# Swapping side chains on a minibinder for an Actinomycetes protein

The target is the pyridoxamine 5'-phosphate oxidase N-terminal domain-containing protein from Actinomycetes.

Target sequence: MTAIFDEAVRARLQAPNIWYVGTVFADGAPQVSPMWVDLEGEGELMFNTSVGRVKEENLRRDPRVYLSHADAADPFDRVQISGEVARFIEGQEAHDHMDRLARKYLGSERFEWIMPGEQRVAVIVRPVKVRHIVGVERFRPGGPVPAP

Starting minibinder: MSEKEEEVRAELKRLAERFHESARRGDYDKALSYLEEMVKVKEEHGVKTEELLEALIENDDAYYFLLLFMARIGPKRDPEKIRKVMDKMFGVKR

A model of the two together, with the target as the first chain:
Amino acid sequence: MTAIFDEAVRARLQAPNIWYVGTVFADGAPQVSPMWVDLEGEGELMFNTSVGRVKEENLRRDPRVYLSHADAADPFDRVQISGEVARFIEGQEAHDHMDRLARKYLGSERFEWIMPGEQRVAVIVRPVKVRHIVGVERFRPGGPVPAP
Amino acid sequence: MSEKEEEVRAELKRLAERFHESARRGDYDKALSYLEEMVKVKEEHGVKTEELLEALIENDDAYYFLLLFMARIGPKRDPEKIRKVMDKMFGVKR
């Protein structure tokens, strides 16, 4: 079942925020790394990698993707997304997607800082669960009792 | 590879290490200065783009770190200077 992004979450995906993106190794261990992320259409998200990267290999084997972002000024204002790879985009279209990220994060018309010999891959993710959390969750056990 | 080329490569690796250390500690002025030094070494010795990048970007994490450094520096510091340094490092012509 596909989760829906509300306006607040879409704004977080559209802004030049850094997201920590988790993928899963074959043995079940997580790999987590910071990524540039963008909204794709109205209900998907995108990030970009390249052929042969650890996360690219992980995602081709296991499509589960986990994303986390916390507001820079308030770390208790945060978004958590669990999703699955909907599709991989390669070739010129993957470069076009990378250009979109460069415009958003760097103010550059195109992404020109490509490693020699690198082939870009855009990863489109369908959300499965989305949580936008502000403040502190009720804490148990041994934590303070929430105010009434 | 000549003895001189080995010395230049070693110098680039030392500068790259100092860049990463400075950036990790949030000393972005020093981090940028190390990148500028790497560009000067590249220009002075005719170092190829691939060779400089090999010294600076040893793995995926280093590449993403450099991109994040550029993204975090750009909006609030000297984005023109950072972009110019990055262009020279990657051999981007304008």

Every structure and binding outcome here is a computed prediction, not a laboratory measurement.

## 1. Methionine 86 to isoleucine, phenylalanine 90 to isoleucine, valine 92 to leucine

In the starting binder, our first incumbent, Met86 and Phe90 of helix 5 rest against target Trp113. Phe90 also meets target Ile114, and Val92, in the following loop, touches target Glu112.

Predicted binding is far weaker, so the starting design stays. The mutant cannot be placed reliably on the target, which leaves its contacts unknown, and no single swap can be blamed.

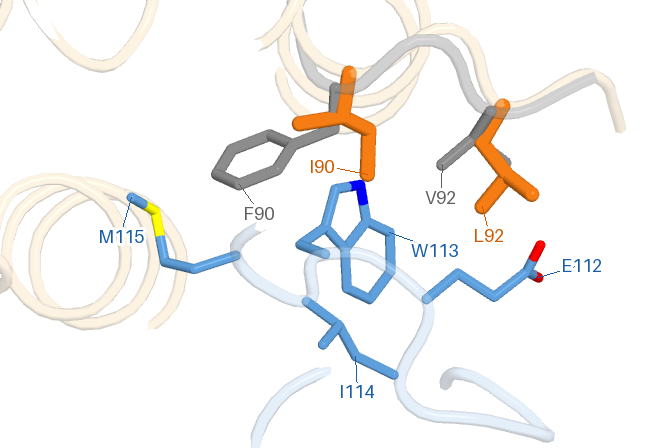
Phenylalanine 90 to isoleucine and valine 92 to leucine, overlaid on the earlier pose, with old side chains gray, new ones orange, and target Glu112, Trp113, Ile114 and Met115 blue. Here and below, any dashes link polar atoms that lie close in one sampled model; some don't hold up in repeat predictions, and the text doesn't count them.

## 2. Tyrosine 64 to aspartate

Tyr64, on binder helix 4, hydrogen bonds to target Thr49. With the swap, the modelled interface improves, and this mutant becomes the incumbent.

Asp64 forms a salt bridge with target Arg53, while its neighbor Tyr63 gains packing and a hydrogen bond with target Glu118. Pairing a carboxylate with the positive arginine is probably worth more than the old hydrogen bond.

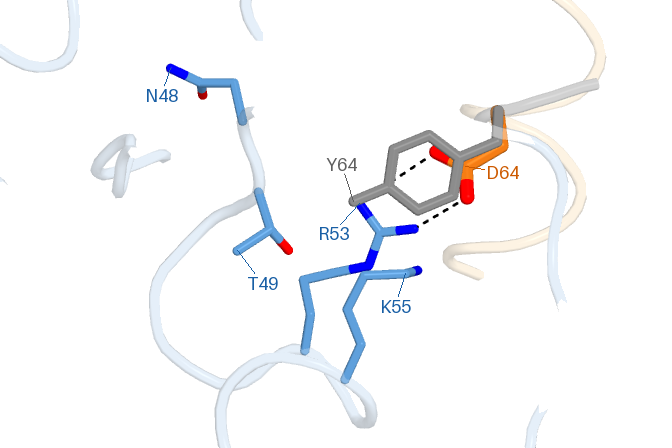
Tyrosine 64 to aspartate, with target Asn48, Thr49, Arg53 and Lys55.

## 3. Isoleucine 57 to methionine

Ile57 lies in the loop before binder helix 4, against target Met115. The mutant comes out behind in the prediction and is dropped.

Met57 finds no lasting partner. Binder Ala71 gains target Tyr105, but binder Leu53 loses target Pro116, and binder Asp60 loses its packing and salt bridge with target Arg53. The branched isoleucine may brace this loop better than a flexible methionine.

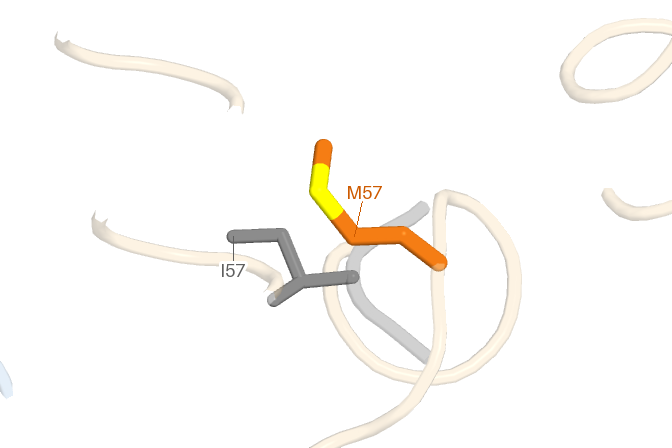
Isoleucine 57 to methionine, with the old binder overlaid on the new pose and no target residue near enough to draw.

## 4. Leucine 67 to methionine, proline 75 to glutamine, phenylalanine 90 to tyrosine

On binder helix 4, Leu67 contacts target Trp36 and Phe111, and Pro75 has no consistent partner. Phe90 lies against target Trp113 and Ile114. The combination is favored by the calculation, and all three swaps carry forward.

Met67 and Tyr90 keep the old partners, and the Met67 backbone adds a hydrogen bond to target Trp36. Gln75 touches target Pro16 and hydrogen bonds to its backbone. Elsewhere, hydrogen bonds appear between binder Asp60 and the target Val54 backbone and between binder Tyr63 and target Arg120, while some packing around target Met115 and Pro116 disappears. Replacing a helical proline with a hydrogen bond donor plausibly helps, but the credit cannot be divided.

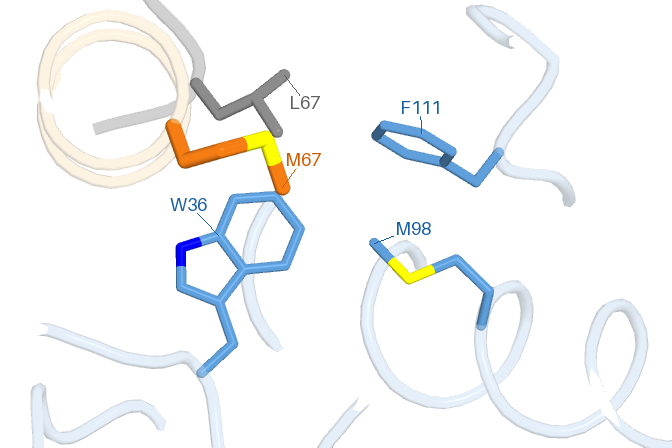
Leucine 67 to methionine, with target Trp36, Met98 and Phe111.

## 5. Leucine 68 to alanine

Leu68, on binder helix 4, faces target Ile18 and Pro34. Predicted binding is stronger with alanine, giving a new incumbent.

Ala68 still reaches both residues. Binder Asp64 gains a hydrogen bond to target Ser33, binder Thr49 meets target Met115, and binder Asp60 settles against target Val54, though it loses its salt bridge to Arg53. A smaller side chain probably lets the helix seat more closely.

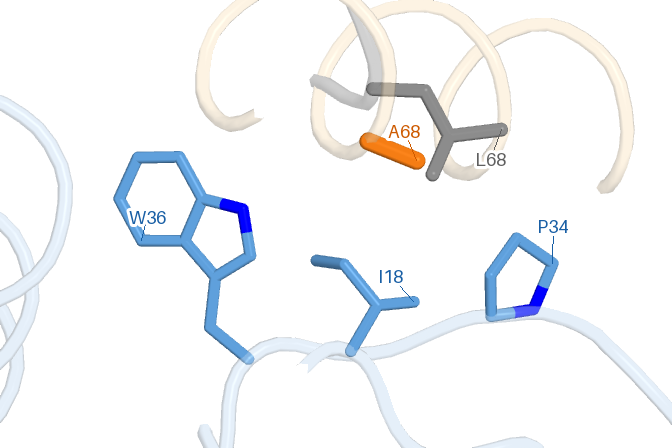
Leucine 68 to alanine, with target Ile18, Pro34 and Trp36.

## 6. Alanine 71 to phenylalanine, proline 79 to tryptophan, aspartate 87 to tryptophan

Ala71 of binder helix 4 sits against target Trp36 and Tyr105. On helix 5, Pro79 grazes target Leu106 and Asp87 hydrogen bonds to target Trp113. The modelled interface deteriorates sharply, and the incumbent stays.

The new rings find partners among target Trp36, Leu106 and Trp113, but the binder shifts. The hydrogen bond from position 87 is gone, and binder Met67 loses its hold on Trp36. The combined bulk seems to displace the binder, though no one swap is isolated.

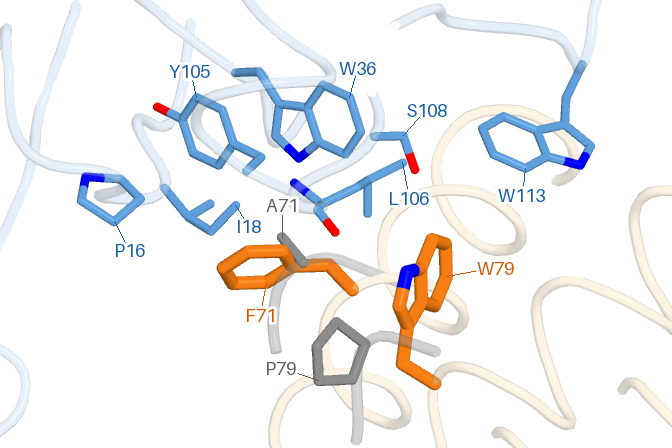
Alanine 71 to phenylalanine and proline 79 to tryptophan, with target residues including Trp36, Tyr105, Leu106 and Trp113.

## 7. Methionine 67 to phenylalanine

Binder Met67 contacts target Trp36 and Phe111, with a backbone hydrogen bond to Trp36. This swap is computed to be unfavorable, so methionine remains.

Phe67 makes the same contacts, so they do not explain the result. A flexible chain may simply fit among the target's rings better than another rigid ring.

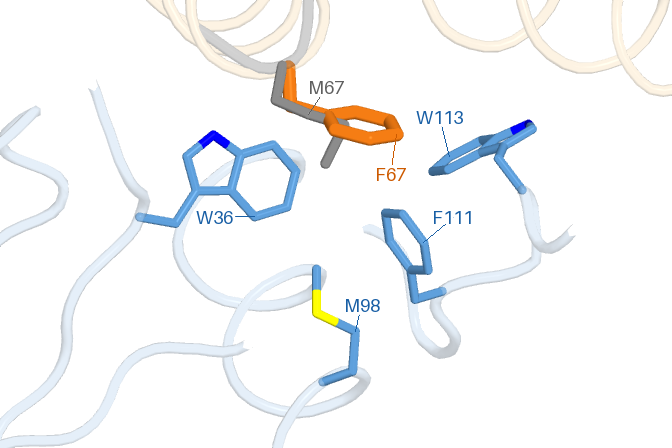
Methionine 67 to phenylalanine, with target Trp36, Met98, Phe111 and Trp113.

## 8. Glycine 74 to tryptophan

Gly74, on binder helix 4, makes no persistent contact with the target. Predicted binding is weaker with tryptophan, and the swap is discarded.

Trp74 does reach target Leu106 and Trp113, and hydrogen bonds to the Leu106 backbone. These gains leave the outcome unexplained, though accommodating so large a ring may strain the fit.

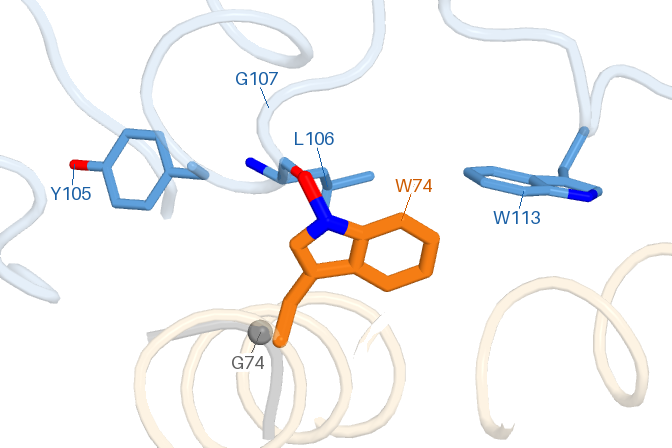
Glycine 74 to tryptophan, with target Tyr105, Leu106, Gly107 and Trp113.

## 9. Glutamate 50 to methionine, tyrosine 63 to glutamine, arginine 94 to phenylalanine

Glu50 of binder helix 3 touches target Met115. Tyr63 of helix 4 lies against target Arg53 and hydrogen bonds to target Arg120, and the terminal Arg94 forms a salt bridge with target Glu112. The mutant comes out far behind in the prediction, and nothing is kept.

Met50 adds contact with target Pro116, but Gln63 loses the Arg120 bond and Phe94 only brushes Glu112. The polar losses probably outweigh the extra packing, in proportions this mutant cannot reveal.

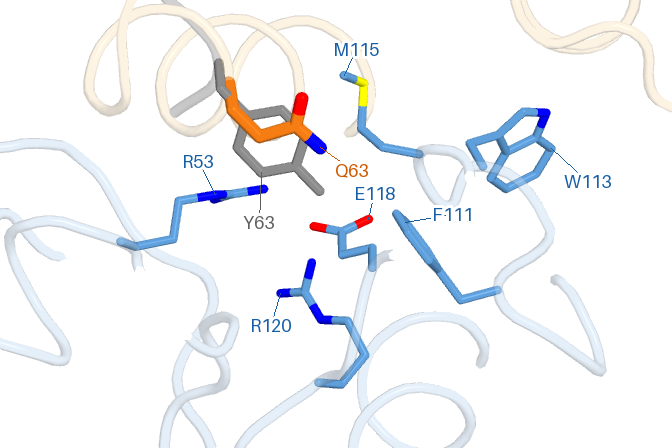
Tyrosine 63 to glutamine, with target residues including Arg53, Phe111, Glu118 and Arg120.

## 10. Tyrosine 63 to histidine

Here binder Tyr63, the partner of target Arg53 and Arg120, changes alone. The calculation strongly disfavors the swap, and tyrosine stays.

His63 still touches Arg53 but makes no bond to Arg120, and binder Met70 loses target Leu106. Histidine is probably too short to stand in for the tyrosine hydroxyl.

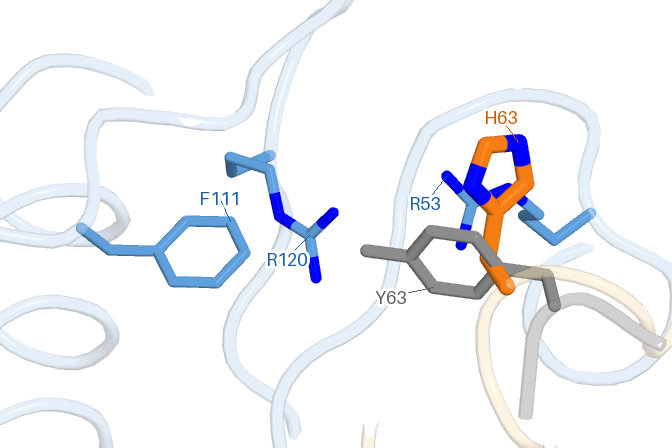
Tyrosine 63 to histidine, with target Arg53, Phe111 and Arg120.

## 11. Methionine 86 to isoleucine

Met86, on binder helix 5, leans on target Trp113. With this swap from mutant 1 made alone, the modelled interface deteriorates, and the incumbent holds.

Ile86 also touches Trp113, so no lost partner accounts for it. The longer, unbranched methionine may follow the indole surface more closely, and it generally suits a helix better.

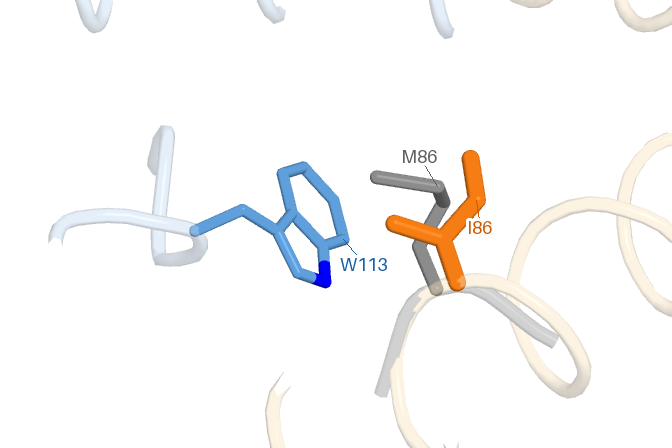
Methionine 86 to isoleucine, with target Trp113.

## 12. Arginine 83 to glycine

Arg83, a turn earlier on binder helix 5, also lies against target Trp113. Predicted binding is essentially unchanged, and the incumbent keeps its arginine.

Gly83 hardly reaches the tryptophan, which suggests that the arginine's contact contributes little overall.

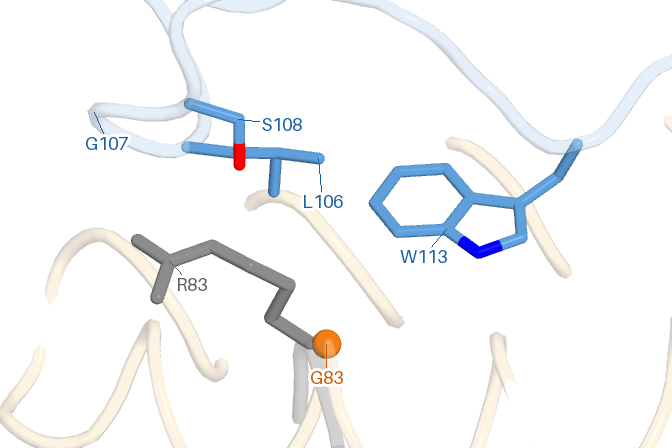
Arginine 83 to glycine, with target Leu106, Gly107, Ser108 and Trp113.

## 13. Tyrosine 63 to tryptophan

Binder Tyr63 combines contact with target Arg53 and a hydrogen bond to target Arg120. Tryptophan comes out behind in the prediction and is not adopted.

Trp63 keeps Arg53 and adds target Phe111, but lacks the Arg120 bond. Glutamine and histidine lack it too, which points to the hydroxyl as the likely asset. Extra aromatic packing may be why tryptophan costs less than histidine.

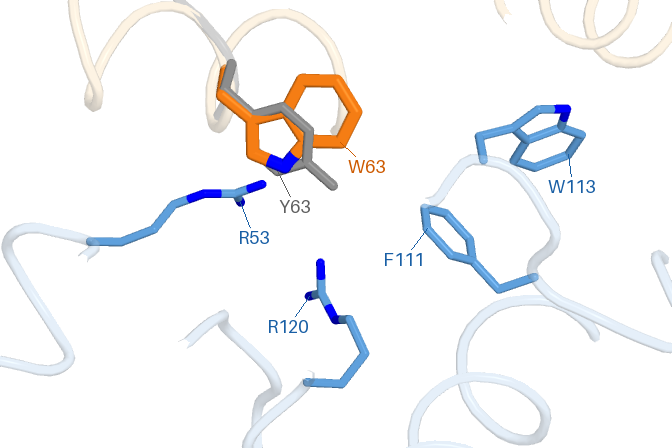
Tyrosine 63 to tryptophan, with target Arg53, Phe111, Trp113 and Arg120.

## 14. Glycine 74 to alanine

Binder Gly74 has no regular partner on the target. The swap is computed to be favorable, and the mutant takes over as incumbent.

The new methyl group meets target Leu106. Alanine also stabilizes helices relative to glycine, so it probably firms up helix 4 while filling a gap too small to suit tryptophan.

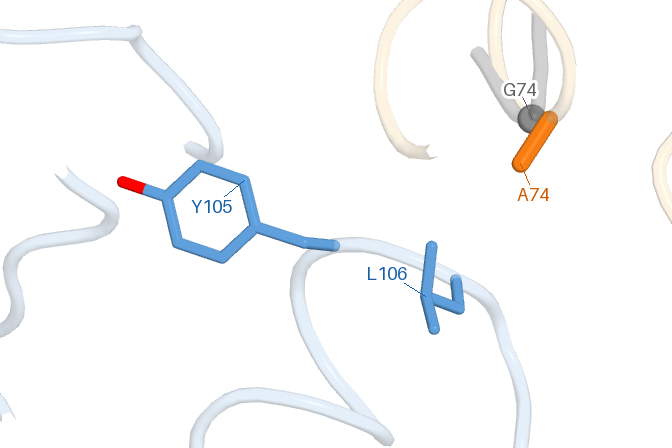
Glycine 74 to alanine, with target Tyr105 and Leu106.

## 15. Alanine 71 to phenylalanine

Binder Ala71 contacts target Trp36 and Tyr105, and this swap from mutant 6 now comes alone. Predicted binding is much weaker, so alanine is retained.

Phe71 adds target Pro16 and Ile18 to those partners, and binder Asp60 regains its salt bridge to target Arg53. However, the hydrogen bonds from binder Asp61 to target Gln31 and binder Asp64 to target Ser33 break, and binder Thr49 leaves target Met115. The ring probably acts as a wedge under the helix.

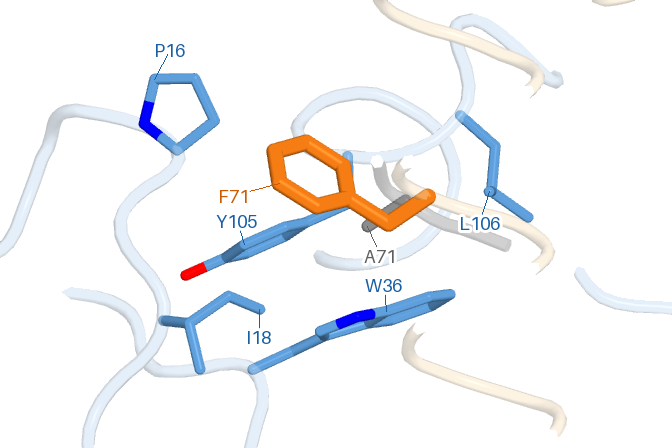
Alanine 71 to phenylalanine, with target Pro16, Ile18, Trp36, Tyr105 and Leu106.

## 16. Tyrosine 90 to methionine

Tyr90, on binder helix 5, spans target Trp113, Ile114 and Met115. Methionine is disfavored by the calculation, leaving the incumbent in place.

Met90 misses Ile114 and binder Thr49 loses Met115, although binder Asp60 again pairs with target Arg53. A broad ring likely covers this target loop better than an aliphatic chain.

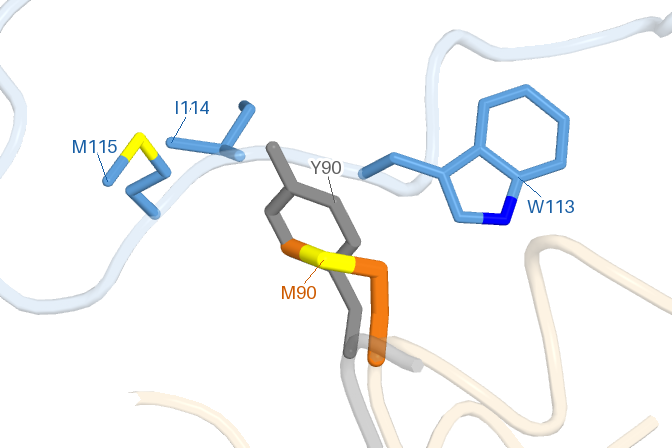
Tyrosine 90 to methionine, with target Trp113, Ile114 and Met115.

## 17. Lysine 13 to glutamate

Lys13, on binder helix 1, has no stable target contact. The mutant comes out about level in the prediction and is not carried forward.

Glu13 has no partner either, so the charge reversal is presumably too remote to matter.

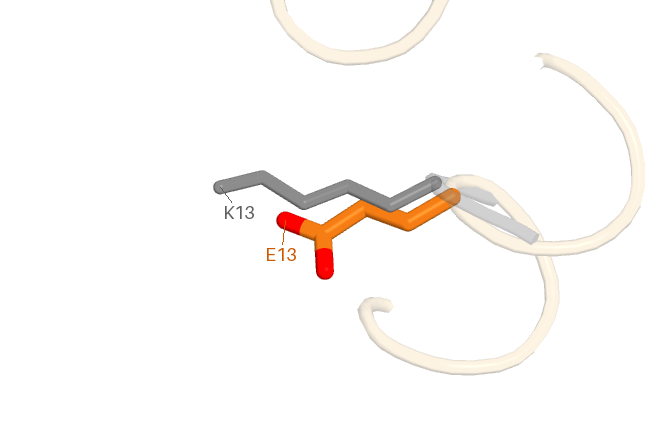
Lysine 13 to glutamate, with no target residue near enough to draw.

## 18. Aspartate 60 to serine, phenylalanine 65 to tyrosine, alanine 68 to isoleucine

All three lie on binder helix 4. Asp60 contacts target Arg53 and Val54, hydrogen bonding to the latter's backbone. Phe65 touches target Pro34, and Ala68 meets target Ile18 and Pro34. The modelled interface deteriorates badly, and the swaps are rejected.

Ser60 only skims target Arg53 and Lys55, Tyr65 disengages, and Ile68 keeps its partners. Hydrogen bonds from binder Asp61 to target Gln31 and binder Gln75 to target Pro16 vanish. Crowding at 68 would agree with mutant 5, but either other swap could matter as much.

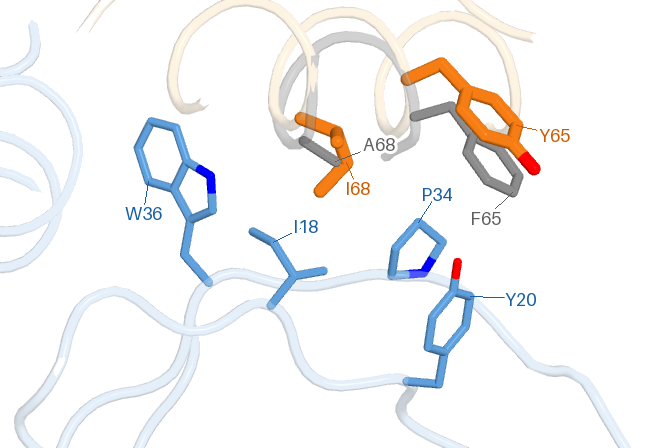
Alanine 68 to isoleucine and phenylalanine 65 to tyrosine, with target Ile18, Tyr20, Pro34 and Trp36.

## The final design and what the target wants

The best design is mutant 14, which carries Asp64, Met67, Ala68, Ala74, Gln75 and Tyr90. Its predicted binding is far stronger than the starting design's, and its interface is modelled with confidence.

Final sequence: MSEKEEEVRAELKRLAERFHESARRGDYDKALSYLEEMVKVKEEHGVKTEELLEALIENDDAYDFLMAFMARIAQKRDPEKIRKVMDKMYGVKR

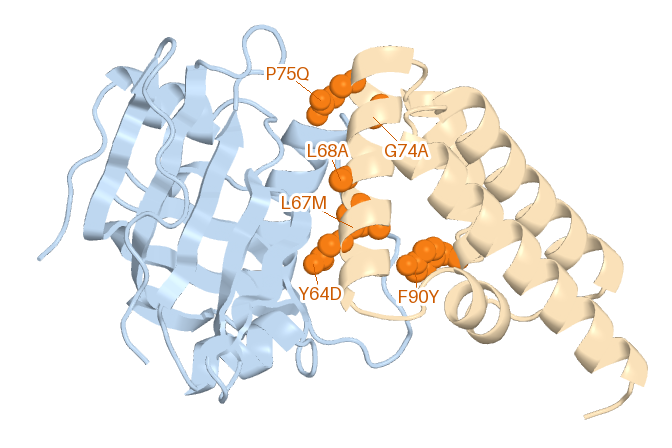
The whole final complex, with the target pale blue, the binder pale orange, and side chains that differ from the start as orange spheres.

The predictions favor a closely seated helix 4 as the core of the interface. Alanine is preferred at binder positions 68, 71 and 74, facing target Ile18, Pro34, Trp36, Tyr105 and Leu106. At 67, flexible methionine does better than phenylalanine beside target Trp36 and Phe111.

Around that core, they favor well-placed polar groups, most clearly tyrosine at 63 to reach target Arg120 and aspartate at 64, which first pairs with target Arg53 and ends up bonded to target Ser33. Binder Asp60, Asp61, Gln75, Asp87 and Arg94 supply further polar links, though none is tested alone. On helix 5, methionine at 86 and an aromatic ring at 90 are favored against the target's Trp113 loop, while binder positions 13 and 83 tolerate the swaps tried.

The things to avoid, by these calculations, are bulk at 68, 71 or 74, isoleucine at 86, and loss of the hydroxyl at 63 or the ring at 90. A large side chain can gain local contacts on this target and still weaken predicted binding.